The target was ubiquitin-like-conjugating enzyme ATG10 from Saccharomyces.

Target sequence: MIPYQEWHSQLQSLYDSQIFHNWALCQDVHLNDEKDGLLLRLIPTRQLQKNTERIENKLLNHIELYLTYSKVYNEPLLLLRIWEEKSIDGIPMTKLMLPTDIESLLDVQGKFQLGLDTIINLEGSVWYSFHPCDTSCIVGDQAEFMSTYLRRWVSIFIFSWLGYEDS

Starting minibinder sequence: MDEELKKAVKAFKEYLKKEGREGEKEISPFEFARFLNENIDKGEKVPLKEFDKFYAKAKKFFKQ

Folding the sequences together gives this model.
């Protein structure tokens, strides 16, 4: 667990470090007005794009991640949307990827436990949440390491599967 | 630092063997991170702050 004030402080520090702005895949970084939620707009990785075309016969447009805080669990919450391109009679259209397609896509990586536990209405939009069993055991929340909690969480839940390279 | 990571990967292989999973060819990033975190007090500390970097190397060492 991480207290909200630690989440808020660490999210602001991470944003100010420009780690997301310098991320080669990241096109947009937006910290919300309360400074406790962070929106990232990403270009899909080449590996993710290849897997989508081979298995789902789909073309990815972009990925959105929203980093927020769960007051229910006192933990960071990762929300995900994936947008795909679809052509109907030569007309390009962008649509939200269905949850089952997202699960199939991430299962190719072999180790994601994507739960469709909640459709979260964030500012009138539908998002899918990652539901790792036992975030506390994965990240570690001991007091002597609390100051690096969010950076560790981001490395494990975001960078490990999307890949981090400076632009 | 590679020596600490090699030790951690060797320990993770022994964990999998104990669980009857020695034949697995890939490492879950979440399971490996959990394993590293649960073993912090055993004197083998891999900085989870840059987990993505160590995970990429860990996958390489795991195949050895």
């Amino acid at each position: 667990m991480i207290p909200y004030q630690e989440w808020h402080s660490q999210l602001q520090s991470l944003y100010d470090s420009q780690i997301f702005h310098n991320w080669a895949l990241c096109q947009d970084v937006h910290l919300n007005d309360e400074k406790d939620g962070l929106l990232l707009r990403l270009i899909p990785t080449r590996q993710l794009q290849k897997n989508t075309e081979r298995i789902e016969n789909k073309l990815l447009n972009h990925i959105e991640l929203y980093l927020t805080y769960s007051k229910v669990y006192n933990e960071p919450l990762l929300l995900l949307r994936i947008w795909e391109e679809k052509s109907i009679d030569g007309i390009p259209m962008t649509k939200l990827m269905l949850p089952t397609d997202i699960e199939s896509l991430l299962d190719v990586q072999g180790k994601f436990q994507l739960g469709l536990d909640t459709i979260i209405n964030l500012e009138g939009s539908v998002w899918y949440s990652f539901h790792p069993c036992d975030t506390s055991c994965i990240v570690g929340d001991q007091a002597e390491f609390m100051s690096t909690y969010l950076r560790r969480w981001v490395s494990i839940f975001i960078f490990s599967w999307l890949g981090y390279e400076d632009s | 630092m590679d020596e600490e990571l090699k030790k951690a990967v060797k320990a993770f292989k022994e964990y999998l063997k104990k669980e009857g999973r020695e034949g697995e060819k890939e490492i879950s990033p979440f399971e490996f991170a959990r394993f590293l975190n649960e073993n912090i007090d055993k004197g083998e500390k891999v900085p989870l702050k840059e987990f993505d970097k160590f995970y990429a190397k860990a996958k390489k060492f795991f195949k050895q």

All structures and outcomes here were computed, not measured, with each design judged at its predicted interface.

## Mutant 1: S28V, F30S

The binder's loop residue Ser28 rested against target Lys111, while Phe30, in helix 2, contacted target Phe112, Ile156 and Phe157. The calculation strongly disfavored S28V with F30S, and the starting design remained the parent sequence. No reliable complex was predicted. Losing an aromatic ring from a hydrophobic patch was the likely cause, although the replacements were not separated.

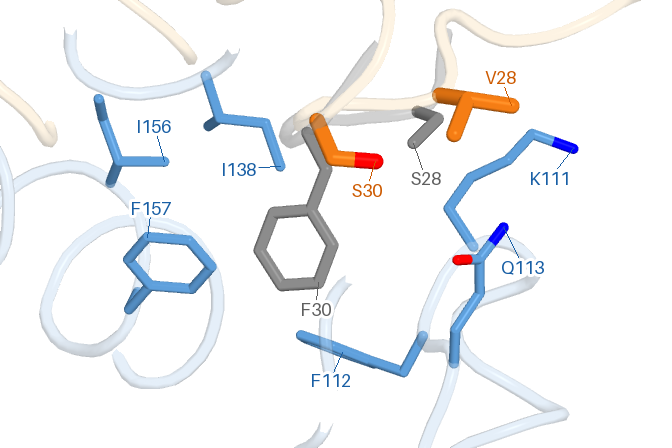
F30S and S28V overlaid on the parent pose near target Lys111, Phe112 and Phe157, with old side chains gray, new ones orange and target residues blue. Each close-up shows one of several predicted models, with close polar atoms joined by dashes; a bond that most other predictions lack is treated as absent in the text.

## Mutant 2: L48Q, F51L

L48Q altered a loop leucine touching target Arg152, and F51L a helix 3 ring lying against target Ser155, Ile156 and Ser160. This pair was heavily disfavored and dropped. The binder could not be placed with confidence, perhaps because both replacements reduced its nonpolar surface.

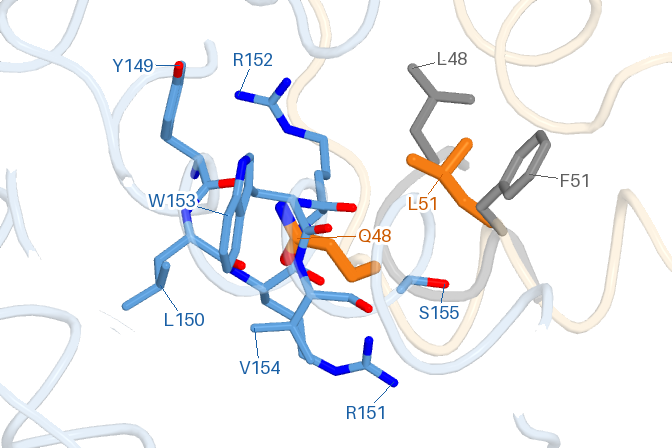
F51L and L48Q overlaid on the parent pose near target Arg152 and Ser155.

## Mutant 3: F51I, D52M

Binder Phe51 and Asp52 both hydrogen-bonded to target Ser155 through the backbone, and Asp52 added a side-chain bond. Replacing them with isoleucine and methionine was strongly disfavored, so the parent sequence stood. The binding geometry became uncertain, plausibly through loss of the ring, the carboxylate or both.

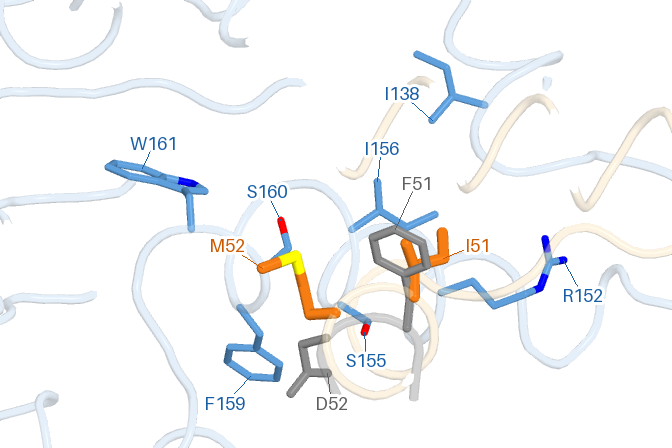
D52M and F51I overlaid on the parent pose near target Ser155, Ile156 and Phe159.

## Mutant 4: S28E, N37F, K49Y

Binder Ser28 touched target Lys111, Asn37 in helix 2 bonded to the backbone of target Cys137, and loop residue Lys49 lay along target Thr148 and Arg151. The calculation disfavored the triple replacement by a wide margin, and it was discarded. No dependable pose emerged. Phenylalanine's inability to reproduce the asparagine hydrogen bond was one possible reason.

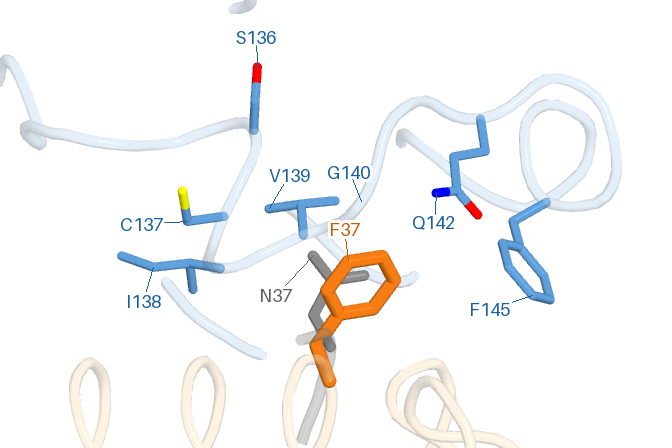
N37F beside target Cys137 and Ile138.

## Mutant 5: I40K

I40K replaced a binder loop isoleucine that leaned on target Phe145. The mutant was favored and became the parent sequence. Lys40 touched the same ring, so the contacts did not explain the gain. Lysine may have suited a partly exposed site, offering a nonpolar stem and a solvated tip.

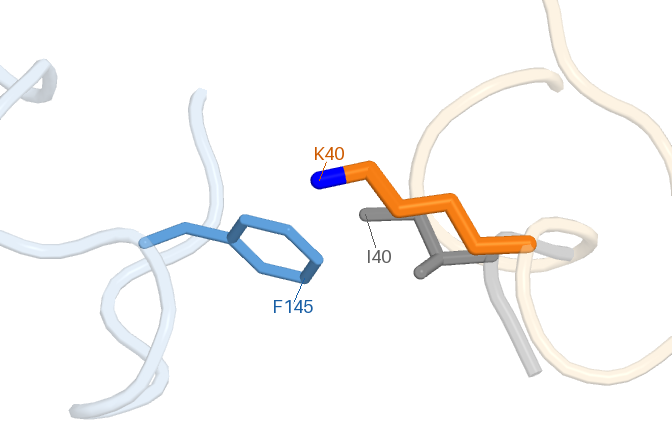
I40K beside target Phe145.

## Mutant 6: L5V, F30Y, E44L

F30Y added a hydroxyl to the ring facing target Phe112, Ile156 and Phe157, while L5V in helix 1 and E44L in a loop changed residues without persistent target contacts. The calculation favored the combination, and all three were carried forward.

Tyr30 met target Leu114, Ile138, Ile156 and Phe157. Binder Ala33 and Asn37 also engaged target Ile138, and binder Leu48 left target Arg152 to take over the Phe145 contact from binder Lys40. Tyrosine may have reseated helix 2, but Val5 and Leu44 could have contributed indirectly.

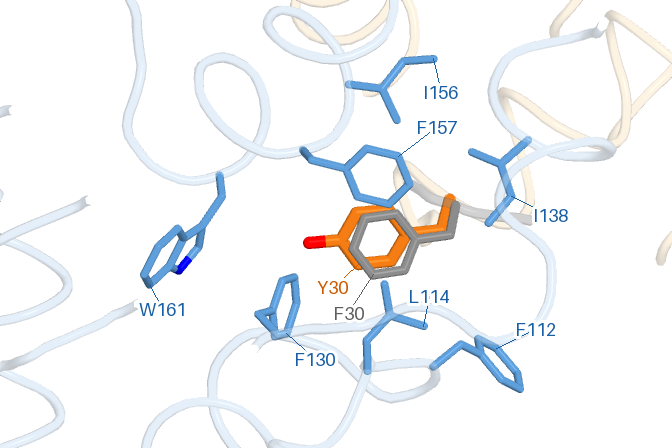
F30Y among target Leu114, Ile138, Ile156 and Phe157.

## Mutant 7: E24H, R34K, N37I

In helix 2, Arg34 formed a salt bridge with target Asp134 and lay against target Cys137 and Ile138, whose backbones bonded to binder Asn37. The binder's loop residue Glu24 had no regular partner. Replacing all three was strongly disfavored, and none was kept. Lys34 preserved the salt bridge but lost the Cys137 contact, and Ile37 merely rested on target Ile138. The missing hydrogen bonds and reduced packing probably both mattered.

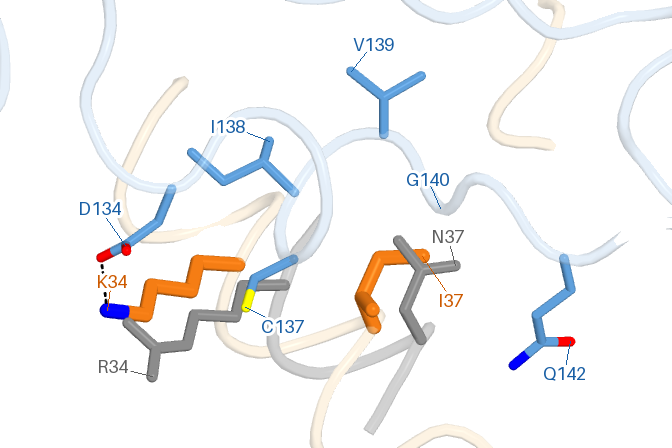
R34K and N37I near target Asp134, Cys137 and Ile138.

## Mutant 8: L48M, E50N

In the loop before helix 3, Leu48 contacted target Phe145, and Glu50 grazed target Arg151 and Ser155. Favored by the calculation, L48M and E50N entered the parent sequence. Met48 only brushed target Arg152 and Ser155, Asn50 scarcely reached that serine, and binder Asn37 lost its bond to target Ile138. These contacts left the improvement unexplained.

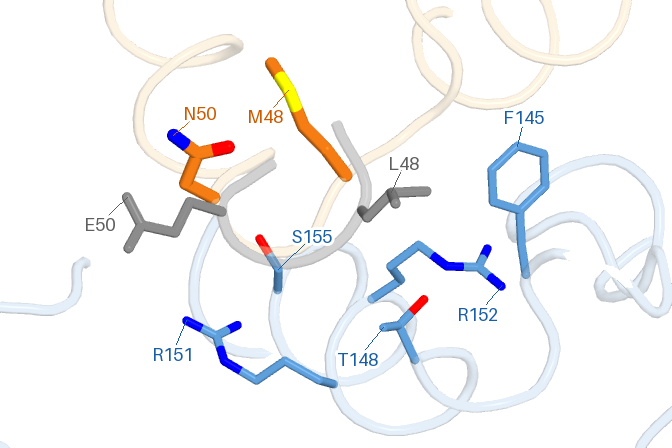
L48M and E50N near target Phe145, Arg151, Arg152 and Ser155.

## Mutant 9: F51G, K53L

F51G removed the ring lying on target Ser155 and Ile156, and K53L replaced a helix 3 lysine bonded to the backbone of target Tyr164. The mutant was sharply disfavored and set aside. Prediction yielded no trustworthy complex. Glycine may have left a cavity and loosened the helix, while leucine offered no side-chain hydrogen bond.

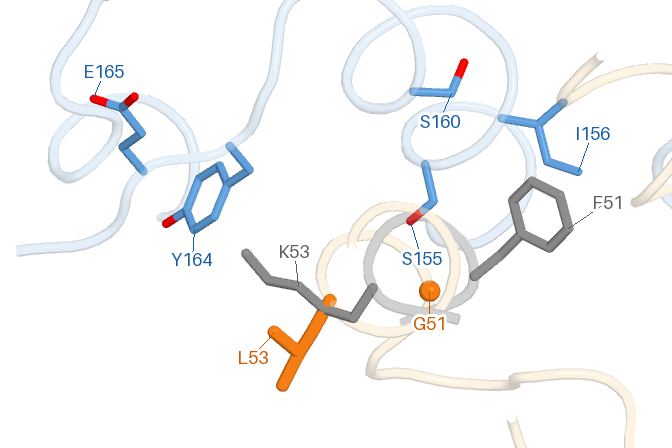
F51G and K53L near target Ser155, Ile156 and Tyr164.

## Mutant 10: Y30E

Binder Tyr30 now sat among target Phe112, Leu114, Ile156 and Phe157. The calculation strongly disfavored Y30E, and tyrosine stayed. This replacement alone left the binder without a convincing placement, probably because it exchanged ring packing for a charge that was costly to bury.

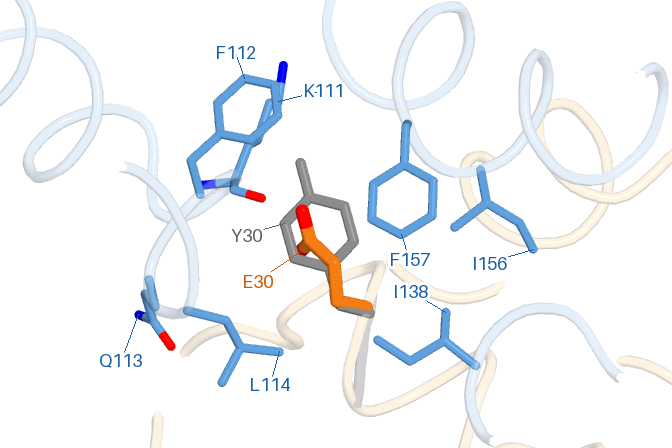
Y30E overlaid on the parent pose among target Phe112, Leu114, Ile156 and Phe157.

## Mutant 11: P29D

Pro29, early in helix 2, made only glancing contact with target Lys111, Ile156 and Ser160. P29D was heavily disfavored and was not retained. Asp29 settled against target Ser160, but binder Tyr30 lost target Leu114, and binder Lys49 lost its contact with target Thr148 and its backbone bond to Arg151. The carboxylate, or the loss of proline's rigidity, may have shifted the binder.

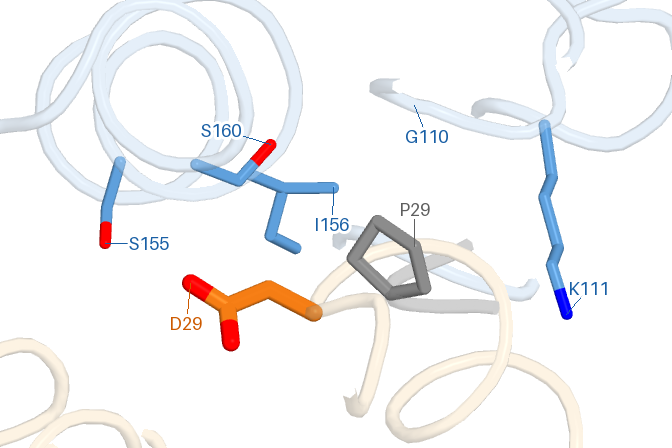
P29D near target Lys111, Ile156 and Ser160.

## Mutant 12: K49D, D52I

Binder Lys49 lay along target Thr148 and Arg151, making backbone bonds to Arg151 and Ser155; binder Asp52 bonded to that serine and touched target Phe159. K49D with D52I was disfavored by a large margin, leaving the parent sequence unchanged. Asp49 hardly reached target Arg151, Ile52 kept only the Phe159 contact, and binder Phe51, Lys53 and Tyr55 each lost an interaction. Disrupting the bonds around target Ser155 apparently loosened helix 3 from the surface.

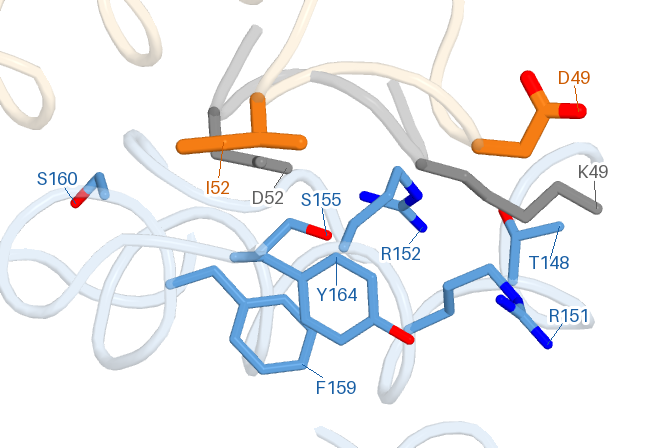
D52I and K49D near target Arg151, Ser155 and Phe159.

## Mutant 13: Y30I, N50E, Y55M

Binder Tyr30 occupied the hydrophobic patch, Asn50 skimmed target Ser155, and Tyr55 in helix 3 rested on target Ser160. The calculation strongly disfavored these replacements, and they were dropped. Ile30 touched target Phe112, Ile138 and Phe157 but not Leu114 or Ile156; Glu50 stayed peripheral, and Met55 had no lasting contact. Nonpolar character alone seemed insufficient to replace one or both rings.

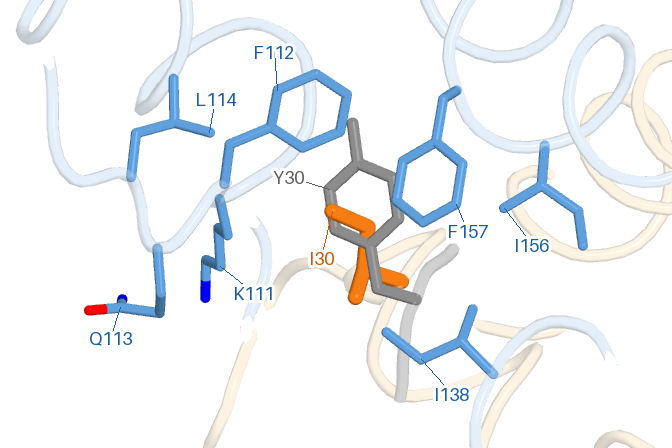
Y30I among target Phe112, Leu114, Ile138 and Phe157.

## Mutant 14: K53R

K53R conserved the charge of the binder lysine bonded to the backbone of target Tyr164. It was disfavored, so lysine remained. Arg53 only grazed that residue, and binder Tyr55 lost target Ser160. New hydrogen bonds from binder Lys40 and Asn50 to target Gln142 and Arg151 did not compensate, suggesting that side-chain geometry mattered beyond charge.

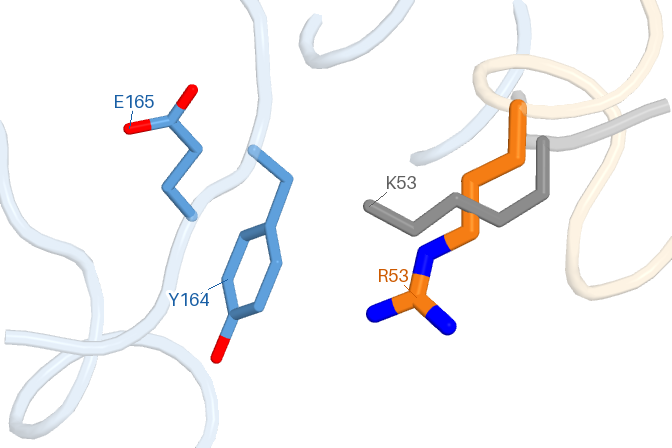
K53R beside target Tyr164 and Glu165.

## Mutant 15: P29A, K40R

Binder Pro29 lightly touched target Lys111, Ile156 and Ser160, and Lys40 just reached target Gln142. The calculation neither favored nor disfavored P29A with K40R, and the parent sequence was kept. Ala29 brushed target Ser160, Arg40 lay against target Gln142, and binder Tyr30 lost target Leu114. Alanine seemed easier to accommodate than aspartate, although the two replacements might have offset each other.

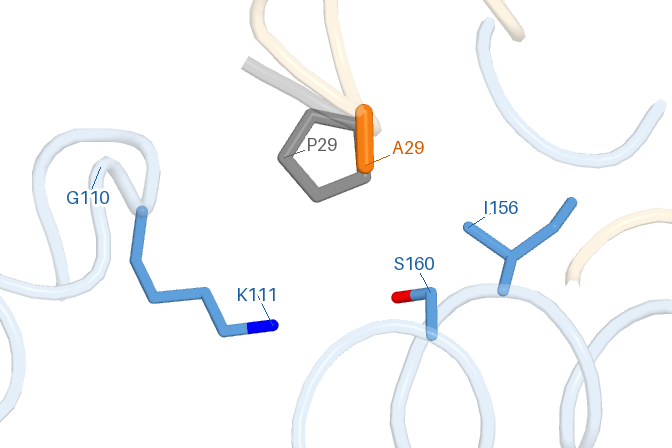
P29A near target Lys111, Ile156 and Ser160.

## Mutant 16: D52M

D52M by itself replaced the aspartate that bonded to target Ser155 and contacted Phe159. The mutant was strongly disfavored and discarded. Met52 retained the packing but neither hydrogen bond, and binder Lys49 lost its backbone bond to target Arg151. The short carboxylate probably helped align the neighboring backbone with the target.

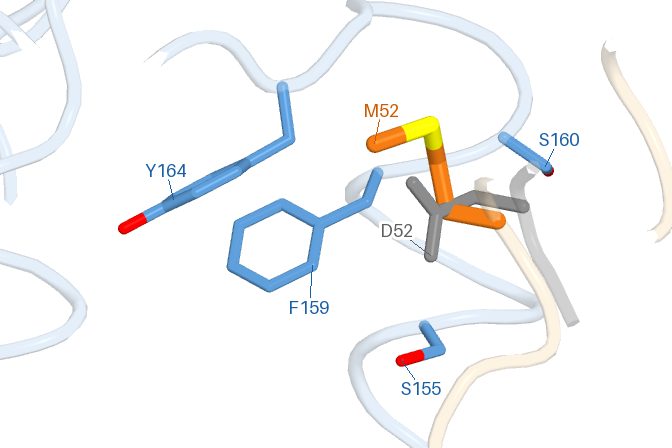
D52M beside target Ser155 and Phe159.

## Mutant 17: A33R, R34F, Y55L

Ala33 in helix 2 nestled against target Ile138 and Ile156, while binder Arg34 paired with target Asp134 and binder Tyr55 touched target Ser160. Heavily disfavored by the calculation, this mutant went no further. Its position on the target was unresolved. Crowding by Arg33 and loss of the salt bridge were plausible causes, though neither was isolated.

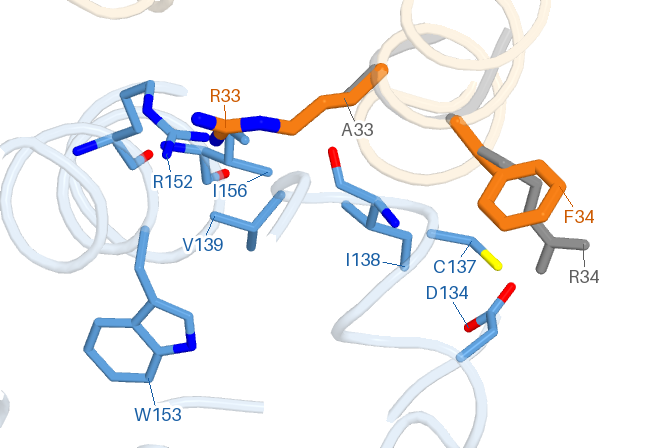
R34F and A33R overlaid on the parent pose near target Asp134, Ile138 and Ile156.

## Mutant 18: S28T, R34K, K53E

Binder Ser28 by now had no stable target contact, whereas Arg34 paired with target Asp134 and Lys53 bonded to target Tyr164. The three replacements were strongly disfavored and were not adopted. Thr28 stayed out of contact, Lys34 kept arginine's partners, and Glu53 disengaged. The lost bond, perhaps with repulsion from target Glu165, offered a likely explanation, without excluding a cost from the other replacements.

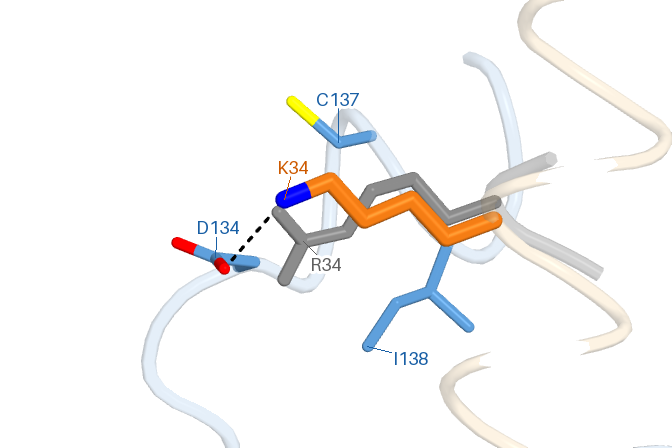
R34K near target Asp134, Cys137 and Ile138.

## The resulting design

Mutant 8 was the best overall, carrying L5V, F30Y, I40K, E44L, L48M and E50N. The calculation strongly favored it over the start, and its interface was predicted with confidence.

Final sequence: MDEEVKKAVKAFKEYLKKEGREGEKEISPYEFARFLNENKDKGLKVPMKNFDKFYAKAKKFFKQ

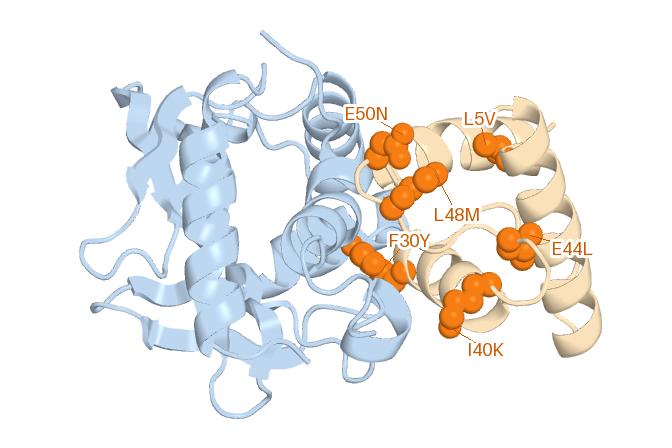
The final complex, with the target pale blue, the binder pale orange and side chains that differ from the start as orange spheres.

The predictions favored an aromatic residue at binder position 30, tyrosine in the best design, against target Phe112, Leu114, Ile156 and Phe157. They also favored Asp52 bonding to target Ser155, and Lys53 reaching the backbone of target Tyr164. Single replacements supported the importance of all three positions.

Combined replacements suggested further preferences: a small Ala33 against target Ile138 and Ile156, Arg34 paired with target Asp134, and Asn37 bonded to the backbone of target Cys137. They likewise supported keeping Lys49 along target Arg151, Phe51 on target Ser155 and Ile156, and Tyr55 on target Ser160. At binder position 40, lysine was preferred to isoleucine, and arginine appeared tolerable.

The predictions argued against carboxylates at binder positions 29 and 30, against removing the interface rings, and against exchanging hydrogen-bonding side chains for nonpolar ones. Even a replacement that conserved charge was disfavored at position 53.